Mutations in a minibinder designed against a bacterial HxlR family regulator

The target is a bacterial transcriptional regulator of the HxlR family.

Target sequence: MKPTSKTNKENLKPCPRTLCPVATTLELISGKWKGIILYHLFTGDKRFSELKTLIEGVTHRSLTLQLRELEADGLITRTVFPVIPPHVEYALSPLGRTMEPIINAMYDWGVAYNTRQVDNMPTVQGNQ

Starting minibinder: MTFEEFLEKLKKNLEEGKIEVSDAVEFYLGVKSVLEDPNSEDRVFVVMVDGKPQIFELDNKPSKEQLKEILKELEEFLKSQ

Computed backbone of the complex, before any changes:
């Protein structure tokens, strides 16, 4: 009996990150806020303050870092508008737009999960 | 770091041209969003310096006056651009 490992190359020593495309996707949306940021961008471009308001609990640090990581990974774009006063908007890139089915599936699964938790909780008016 | 240490580092980075205009605008708007949120817990700030995120952790949550001081420095920088 012998284990078998595969890579994208001829090498038999595996690289776990290169063997599983699920890991690729998870790394791109890792962190507490990246999926939520992408979700809010599906409905239109947003300014920093809009994202900070829409995402309860996000700090300046976390939002800044995760926006820059999303930009570095090519999932969003950042546009400075040369108006007075100047402002910055964040938008999905074409690549980032293709993540919409993934994020929607996460949303739908989360709704179903949360519904089970609510349905199992006792209520004050538990007569119904 | 103290707020004064942070402000001195920010001023120096701006003077040395290490903060791109677009990153200064982004930081300005981020600080403004913190000022406008009375429930903000933010005492850690990220500024892009030489194209890389630099993290500044303040010892205490900055006061409204301190946040306005940051905005003033960034406004002066942006006007000079």
């Amino acid at each position: 009996m012998k284990p078998t490992s595969k890579t994208n190359k001829e090498n038999l020593k595996p690289c776990p990150r290169t063997l599983c495309p699920v890991a690729t996707t998870l790394e791109l949306i890792s962190g507490k806020w990246k999926g939520i940021i992408l979700y809010h961008l599906f409905t239109g471009d947003k300014r920093f303050s809009e994202l900070k308001t829409l995402i309860e609990g996000v700090t300046h640090r976390s939002l800044t870092l995760q926006l820059r990581e999303l930009e570095a990974d090519g999932l969003i774009t950042r546009t400075v508008f040369p108006v007075i006063p100047p402002h910055v908007e964040y938008a999905l890139s074409p690549l980032g737009r293709t993540m919409e089915p993934i994020i929607n599936a996460m949303y739908d699964w989360g709704v179903a999960y949360n519904t089970r938790q609510v349905d199992n909780m006792p209520t004050v008016q538990g007569n119904q | 770091m103290t707020f004064e240490e942070f402000l001195e580092k920010l001023k120096k980075n701006l003077e040395e041209g290490k903060i791109e205009v677009s990153d200064a605008v982004e930081f300005y708007l981020g600080v403004k969003s913190v000022l406008e949120d009375p429930n903000s817990e933010d005492r850690v700030f990220v500024v892009m310096v030489d194209g890389k995120p630099q993290i500044f952790e303040l010892d205490n949550k900055p006061s409204k006056e301190q946040l306005k001081e940051i905005l003033k420095e960034l406004e002066e920088f942006l006007k000079s651009q």

None of these binders has been made or assayed, and all structures and binding effects are computational predictions.

The first candidate, G30V + D42E, scores below the starting sequence. In the parent, G30 of the second helix grazes target F48 and H60, while the loop residue D42 forms a salt bridge with target K52, lies against T59 and H60, and hydrogen bonds to the H60 backbone. Both replacements are larger and may crowd these sites, but the candidate cannot be placed reliably on the target, and neither mutation can be singled out.

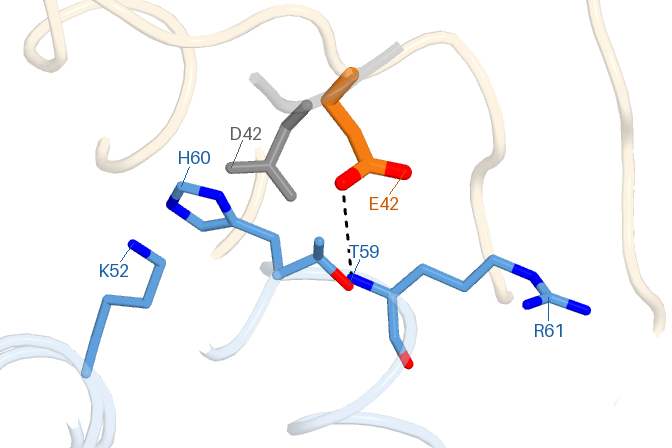
D42E beside target K52, T59, H60 and R61, with the old side chain gray, the new one orange and target residues blue. In every panel, a dashed line is a polar contact in that particular model; the discussion ignores those that don't recur across predictions.

K12R leaves predicted affinity essentially unchanged. The mutation exchanges one positive side chain for another in the first helix, where neither makes a lasting contact with the target.

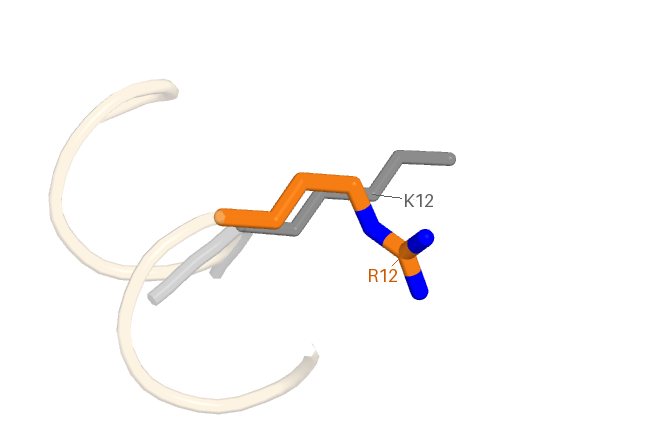
K12R, with no target residue near enough to draw.

F45Y gives a poorer predicted binder. F45, on the first strand, rests against target H60, whereas the tyrosine variant has no dependable binding mode. The added hydroxyl may be hard to accommodate in this parent, although the contacts do not show why.

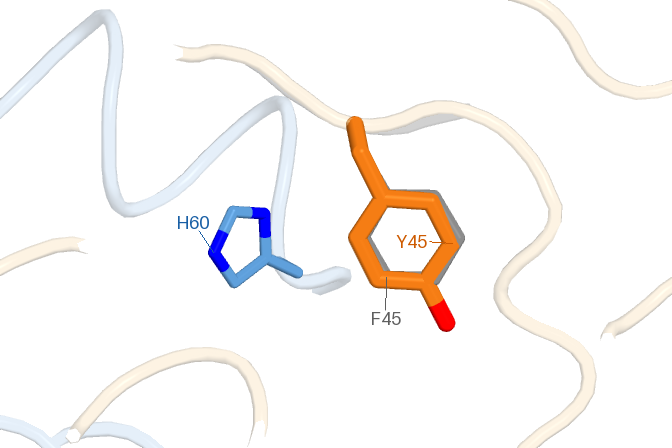
F45Y beside target H60.

V44A + M48Y scores far above the parent and becomes the new parent sequence. Both first-strand positions keep their partners, A44 against target R61 and Y48 against target R68. The binder's V46 gains a backbone hydrogen bond to target H60, while S22 loses its backbone bond to target R78, and V25 and D42 lose their packing against target V88 and H60, respectively. An aromatic ring offers arginine a broad face, and alanine may let the strand settle closer, but the two contributions cannot be separated here.

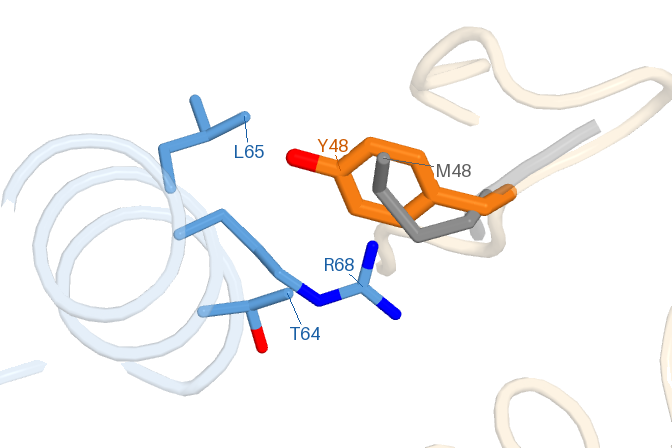
M48Y beside target T64, L65 and R68.

A44G is predicted to destabilize the complex severely. Alanine packs against target R61, but glycine only brushes R61 and H60. The V46 backbone hydrogen bond disappears, and a new salt bridge from binder E57 to R61 does not make up the difference. Glycine probably costs both the methyl contact and some of the strand's rigidity.

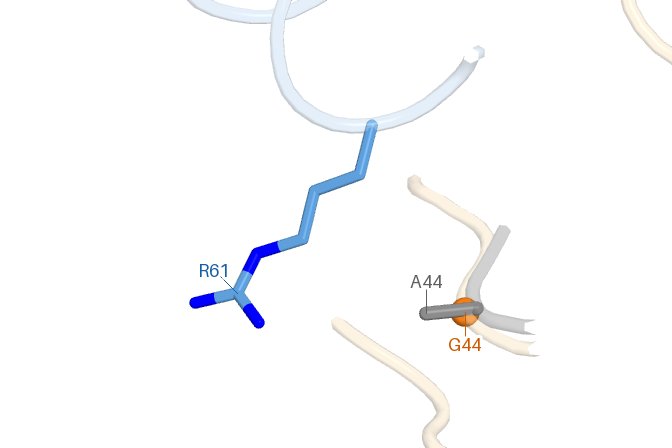
A44G beside target R61.

With D42E alone, predicted affinity is lower. Glutamate retains the links to target K52, T59 and the H60 backbone, and binder K79 gains a contact with target I84. However, the binder's S33 and A44 part from target S49 and R61, and the V46 hydrogen bond is lost. The extra methylene may displace neighboring residues in this parent.

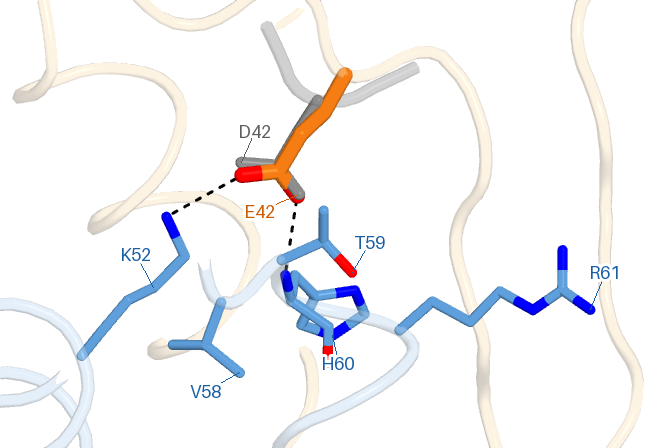
D42E beside target K52, V58, T59, H60 and R61.

F27V + Y48N is far inferior by the score. It removes two aromatic rings, one from the second helix against target H60 and one from the first strand against target R68, and no reliable complex is predicted. The smaller replacements plausibly cover too little of the target, though their separate costs are unknown.

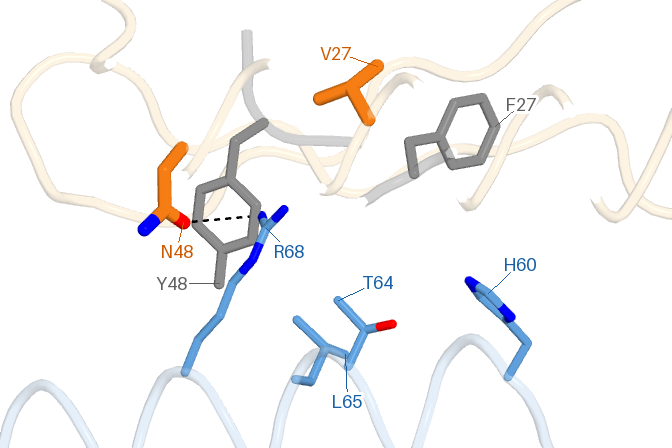
F27V + Y48N beside target H60, T64, L65 and R68.

F27Y scores below the parent. The ring still lies against target H60, but the V46 backbone bond to that same residue is gone. This suggests that even an added hydroxyl can disturb the fit around the histidine.

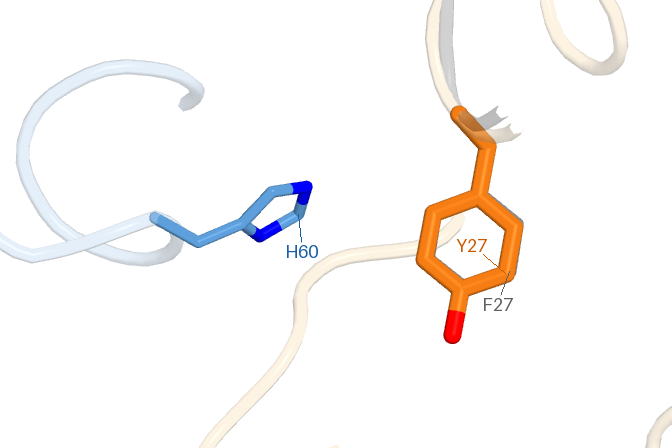
F27Y beside target H60.

Y28Q + S33N makes a much poorer predicted binder. In the parent's second helix, Y28 packs against target P86 and S33 against target S49; the candidate has no trustworthy placement. Glutamine gives up a ring well suited to proline, and asparagine needs more room than serine, so either could be responsible.

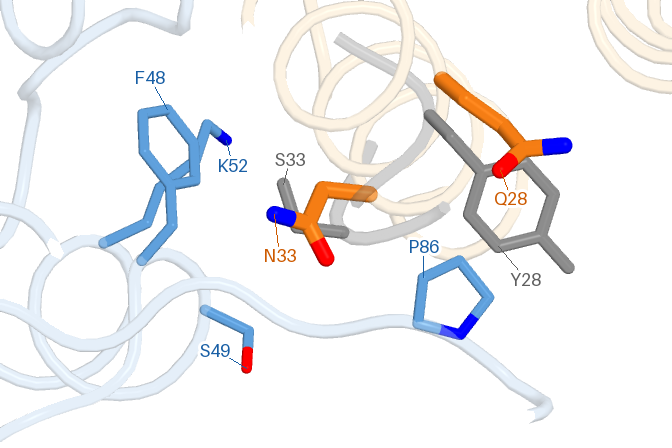
Y28Q + S33N beside target F48, S49, K52 and P86.

For E26H + D42P, predicted affinity is much lower. E26, in the second helix, packs against target R68, pairs with its charge and hydrogen bonds to target Y90, while D42 engages target K52, T59 and the H60 backbone. The candidate's binding mode is unresolved. Removing two negative charges that face positive residues is a likely cause, and proline may also distort the loop.

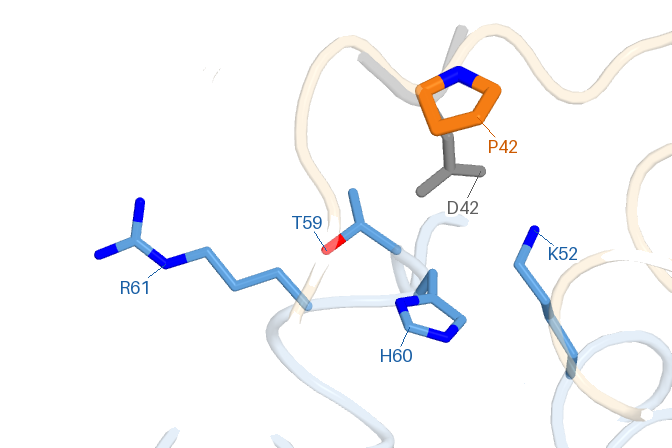
D42P, laid onto the parent's pose, beside target K52, T59, H60 and R61.

L29A is predicted to stabilize the complex and is carried forward in the parent sequence. Leucine at this second-helix position packs against target P86, H87 and V88, whereas alanine makes only glancing contact with target F48 and V88. Meanwhile, binder D42 regains its packing against target H60. The smaller side chain may relieve crowding and let the rest of the binder seat better.

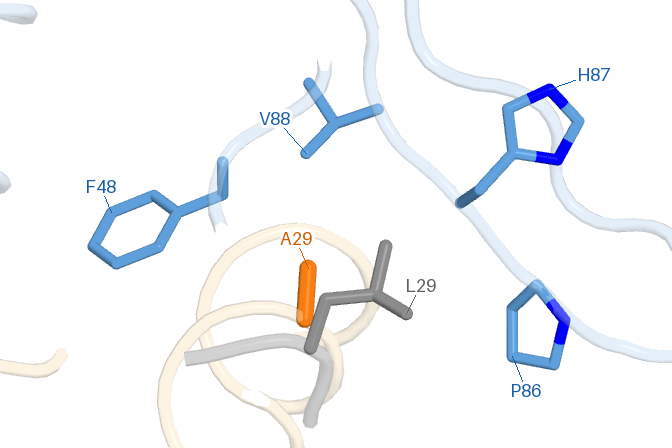
L29A beside target F48, P86, H87 and V88.

Y48L is inferior by the score. Leucine still meets target R68, but binder E26 stops packing against that arginine and packs against target R78, with which binder D23 now forms a salt bridge. A branched aliphatic group probably supports R68 less well than a flat ring, which can also interact with its positive charge.

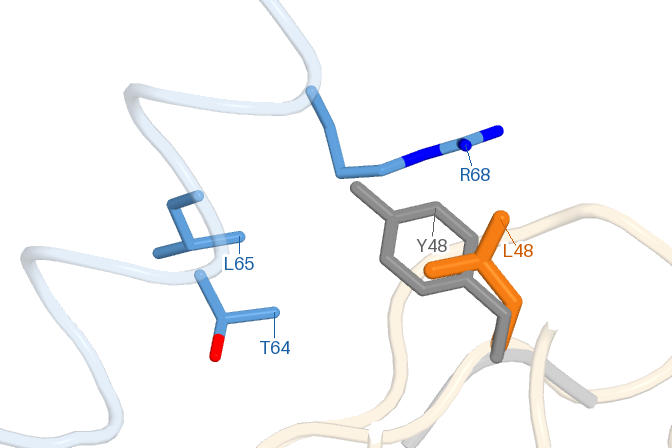
Y48L beside target T64, L65 and R68.

E73A scores level with the parent. Neither residue at this third-helix position holds a steady contact with the target, so the charge appears dispensable for predicted binding.

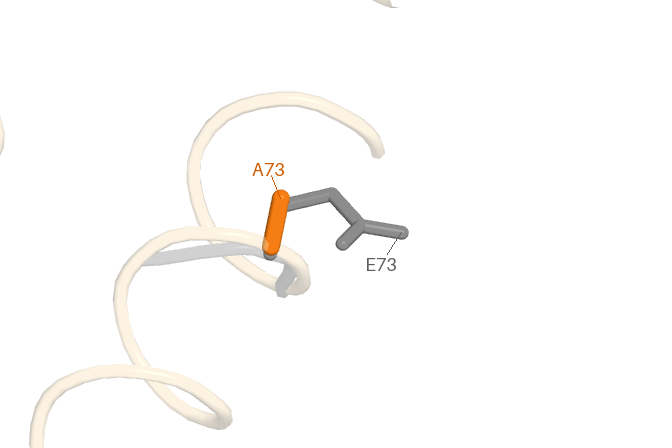
E73A, with no target residue near enough to draw.

D42E + R43K has no appreciable effect on predicted affinity. E42 keeps the links to target K52, T59 and the H60 backbone but no longer packs against H60, and neither residue at loop position 43 engages the target steadily. Binder A29 and S33 gain contacts with target F48 and K52, respectively. The V46 hydrogen bond survives this time, so the earlier cost of glutamate seems to depend on context, perhaps on L29A or R43K.

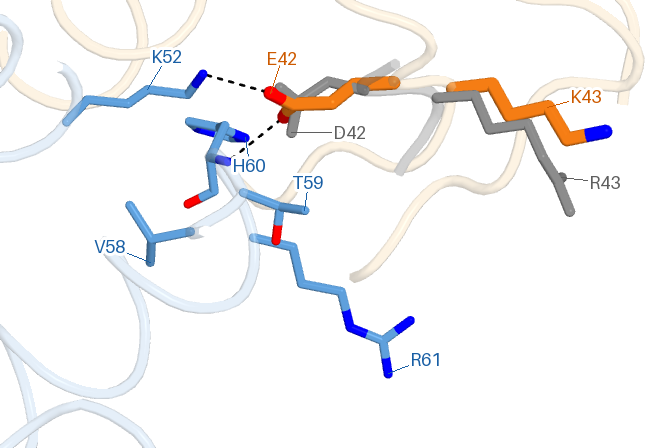
D42E + R43K beside target K52, V58, T59, H60 and R61.

F45Y + Y48F is about as good a predicted binder as the parent. The rings remain against target H60 and R68, respectively, although binder D42 loses its packing against H60. Tyrosine at 45, unfavorable in the starting sequence, is thus tolerated in this background, for reasons the contacts leave open.

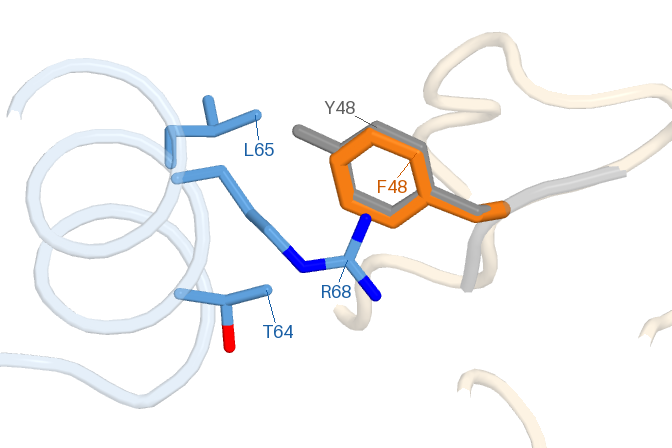
Y48F beside target T64, L65 and R68.

V31T + A44Y neither raises nor lowers the score appreciably. Threonine in the second helix grazes target H60 as valine did, and Y44 takes over the packing against target R61, while the V46 backbone bond is lost. Position 44 can therefore hold a large residue, at least in this pair, and losing that bond does not always carry a net penalty.

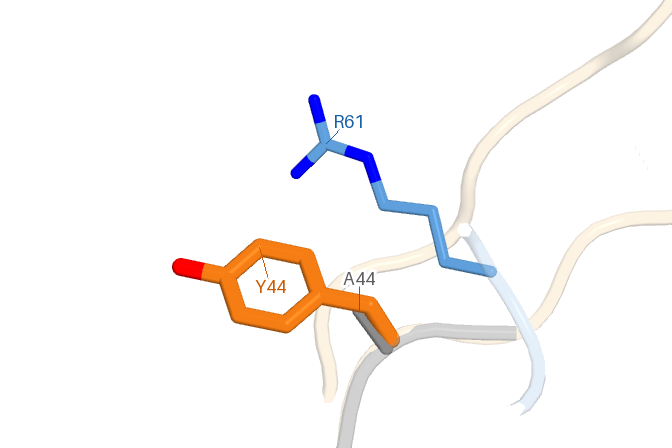
A44Y beside target R61.

With I55A, predicted affinity stays about the same. Isoleucine on the second strand packs against target R61, which alanine hardly reaches. The contact seems to add little, perhaps because binder A44 and V46 also flank this arginine.

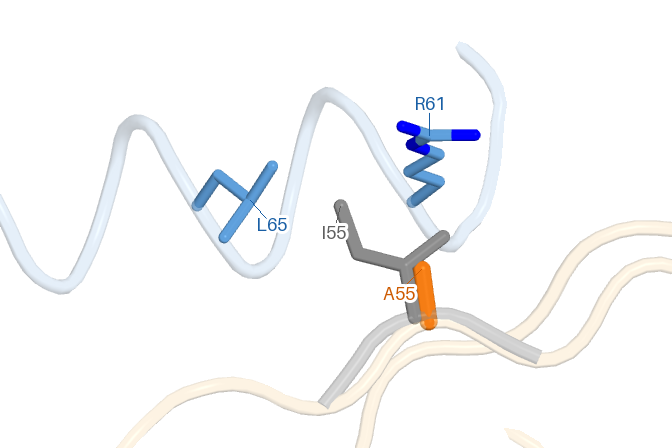
I55A beside target R61 and L65.

D42Q scores below the parent. Glutamine preserves the contact with target T59 and the bond to the H60 backbone, but its neutral amide cannot form the salt bridge to target K52. Packing against H60 and the V46 hydrogen bond also go, while binder A29 gains contact with target F48. Since the similarly sized glutamate was tolerated in this parent alongside R43K, the missing charge is the likelier explanation.

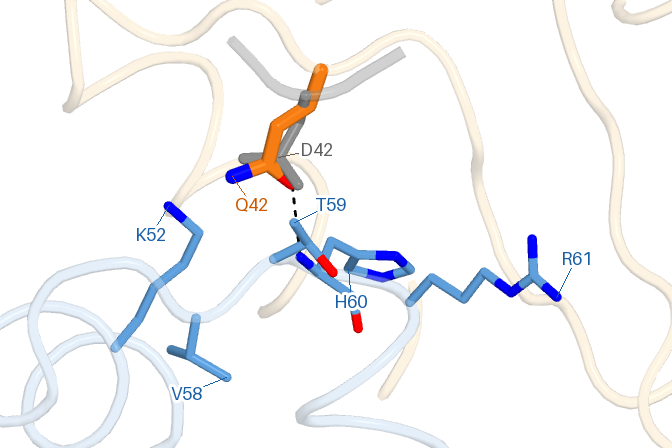
D42Q beside target K52, V58, T59, H60 and R61.

Y48F alone is equivalent to the parent by the score. Phenylalanine packs against target R68 just as tyrosine does. Set beside the decline with leucine, this suggests that the ring matters and the hydroxyl does not.

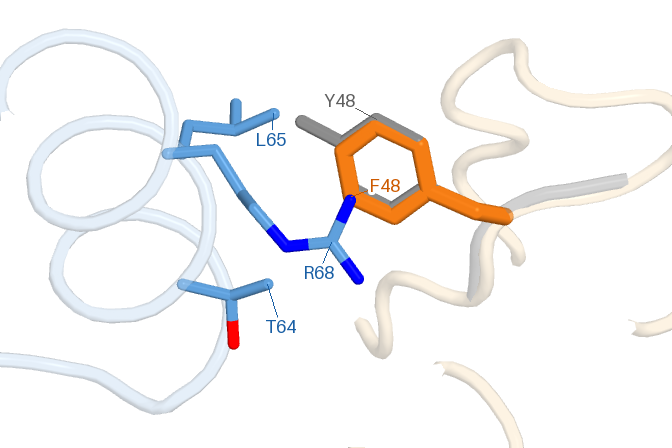
Y48F beside target T64, L65 and R68.

The best design overall carries L29A + V44A + M48Y. It scores far above the starting sequence, and its interface is predicted with confidence.

Final minibinder: MTFEEFLEKLKKNLEEGKIEVSDAVEFYAGVKSVLEDPNSEDRAFVVYVDGKPQIFELDNKPSKEQLKEILKELEEFLKSQ

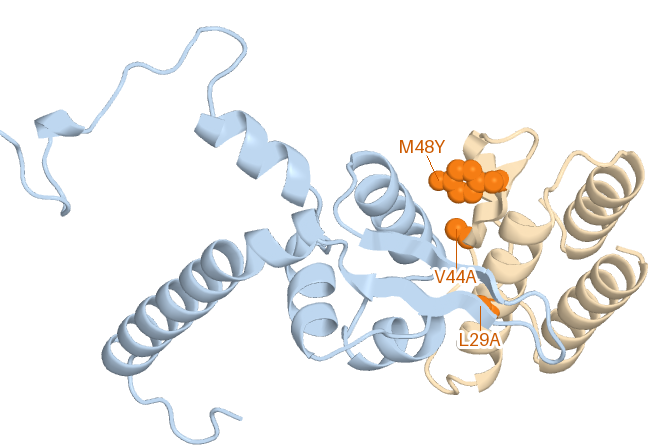
The final complex, with the target pale blue, the binder pale orange and side chains that differ from the start as orange spheres.

Against this target, the predictions favor an interface carried by the binder's second helix, its first strand and the loop between them. Acidic side chains meet the target's basic ones: binder D23 and E26 at R68, E26 also at R78, D37 and D42 at K52, and E57 at R61. Only position 42 was varied alone among these, and there aspartate is the safest choice, glutamate depends on context and glutamine is disfavored. Target R68 is best served by tyrosine or phenylalanine at binder position 48. Target H60 is met by binder F27, F45 and the V46 backbone, with phenylalanine preferred to tyrosine at 27 and the more dependable option at 45. Binder V25 and Y28 cover target P86, and V46 lies across target R61, T64 and L65.

The predictions also favor alanine over leucine at binder position 29, and a side chain at 44, where alanine suffices. The changes to avoid are glycine at 44, leucine at 48 and loss of the negative charge at 42, with further caution, from paired mutations only, about replacing E26, Y28, G30 or S33 or shrinking F27. Binder positions 12, 55 and 73 tolerate the substitutions tried.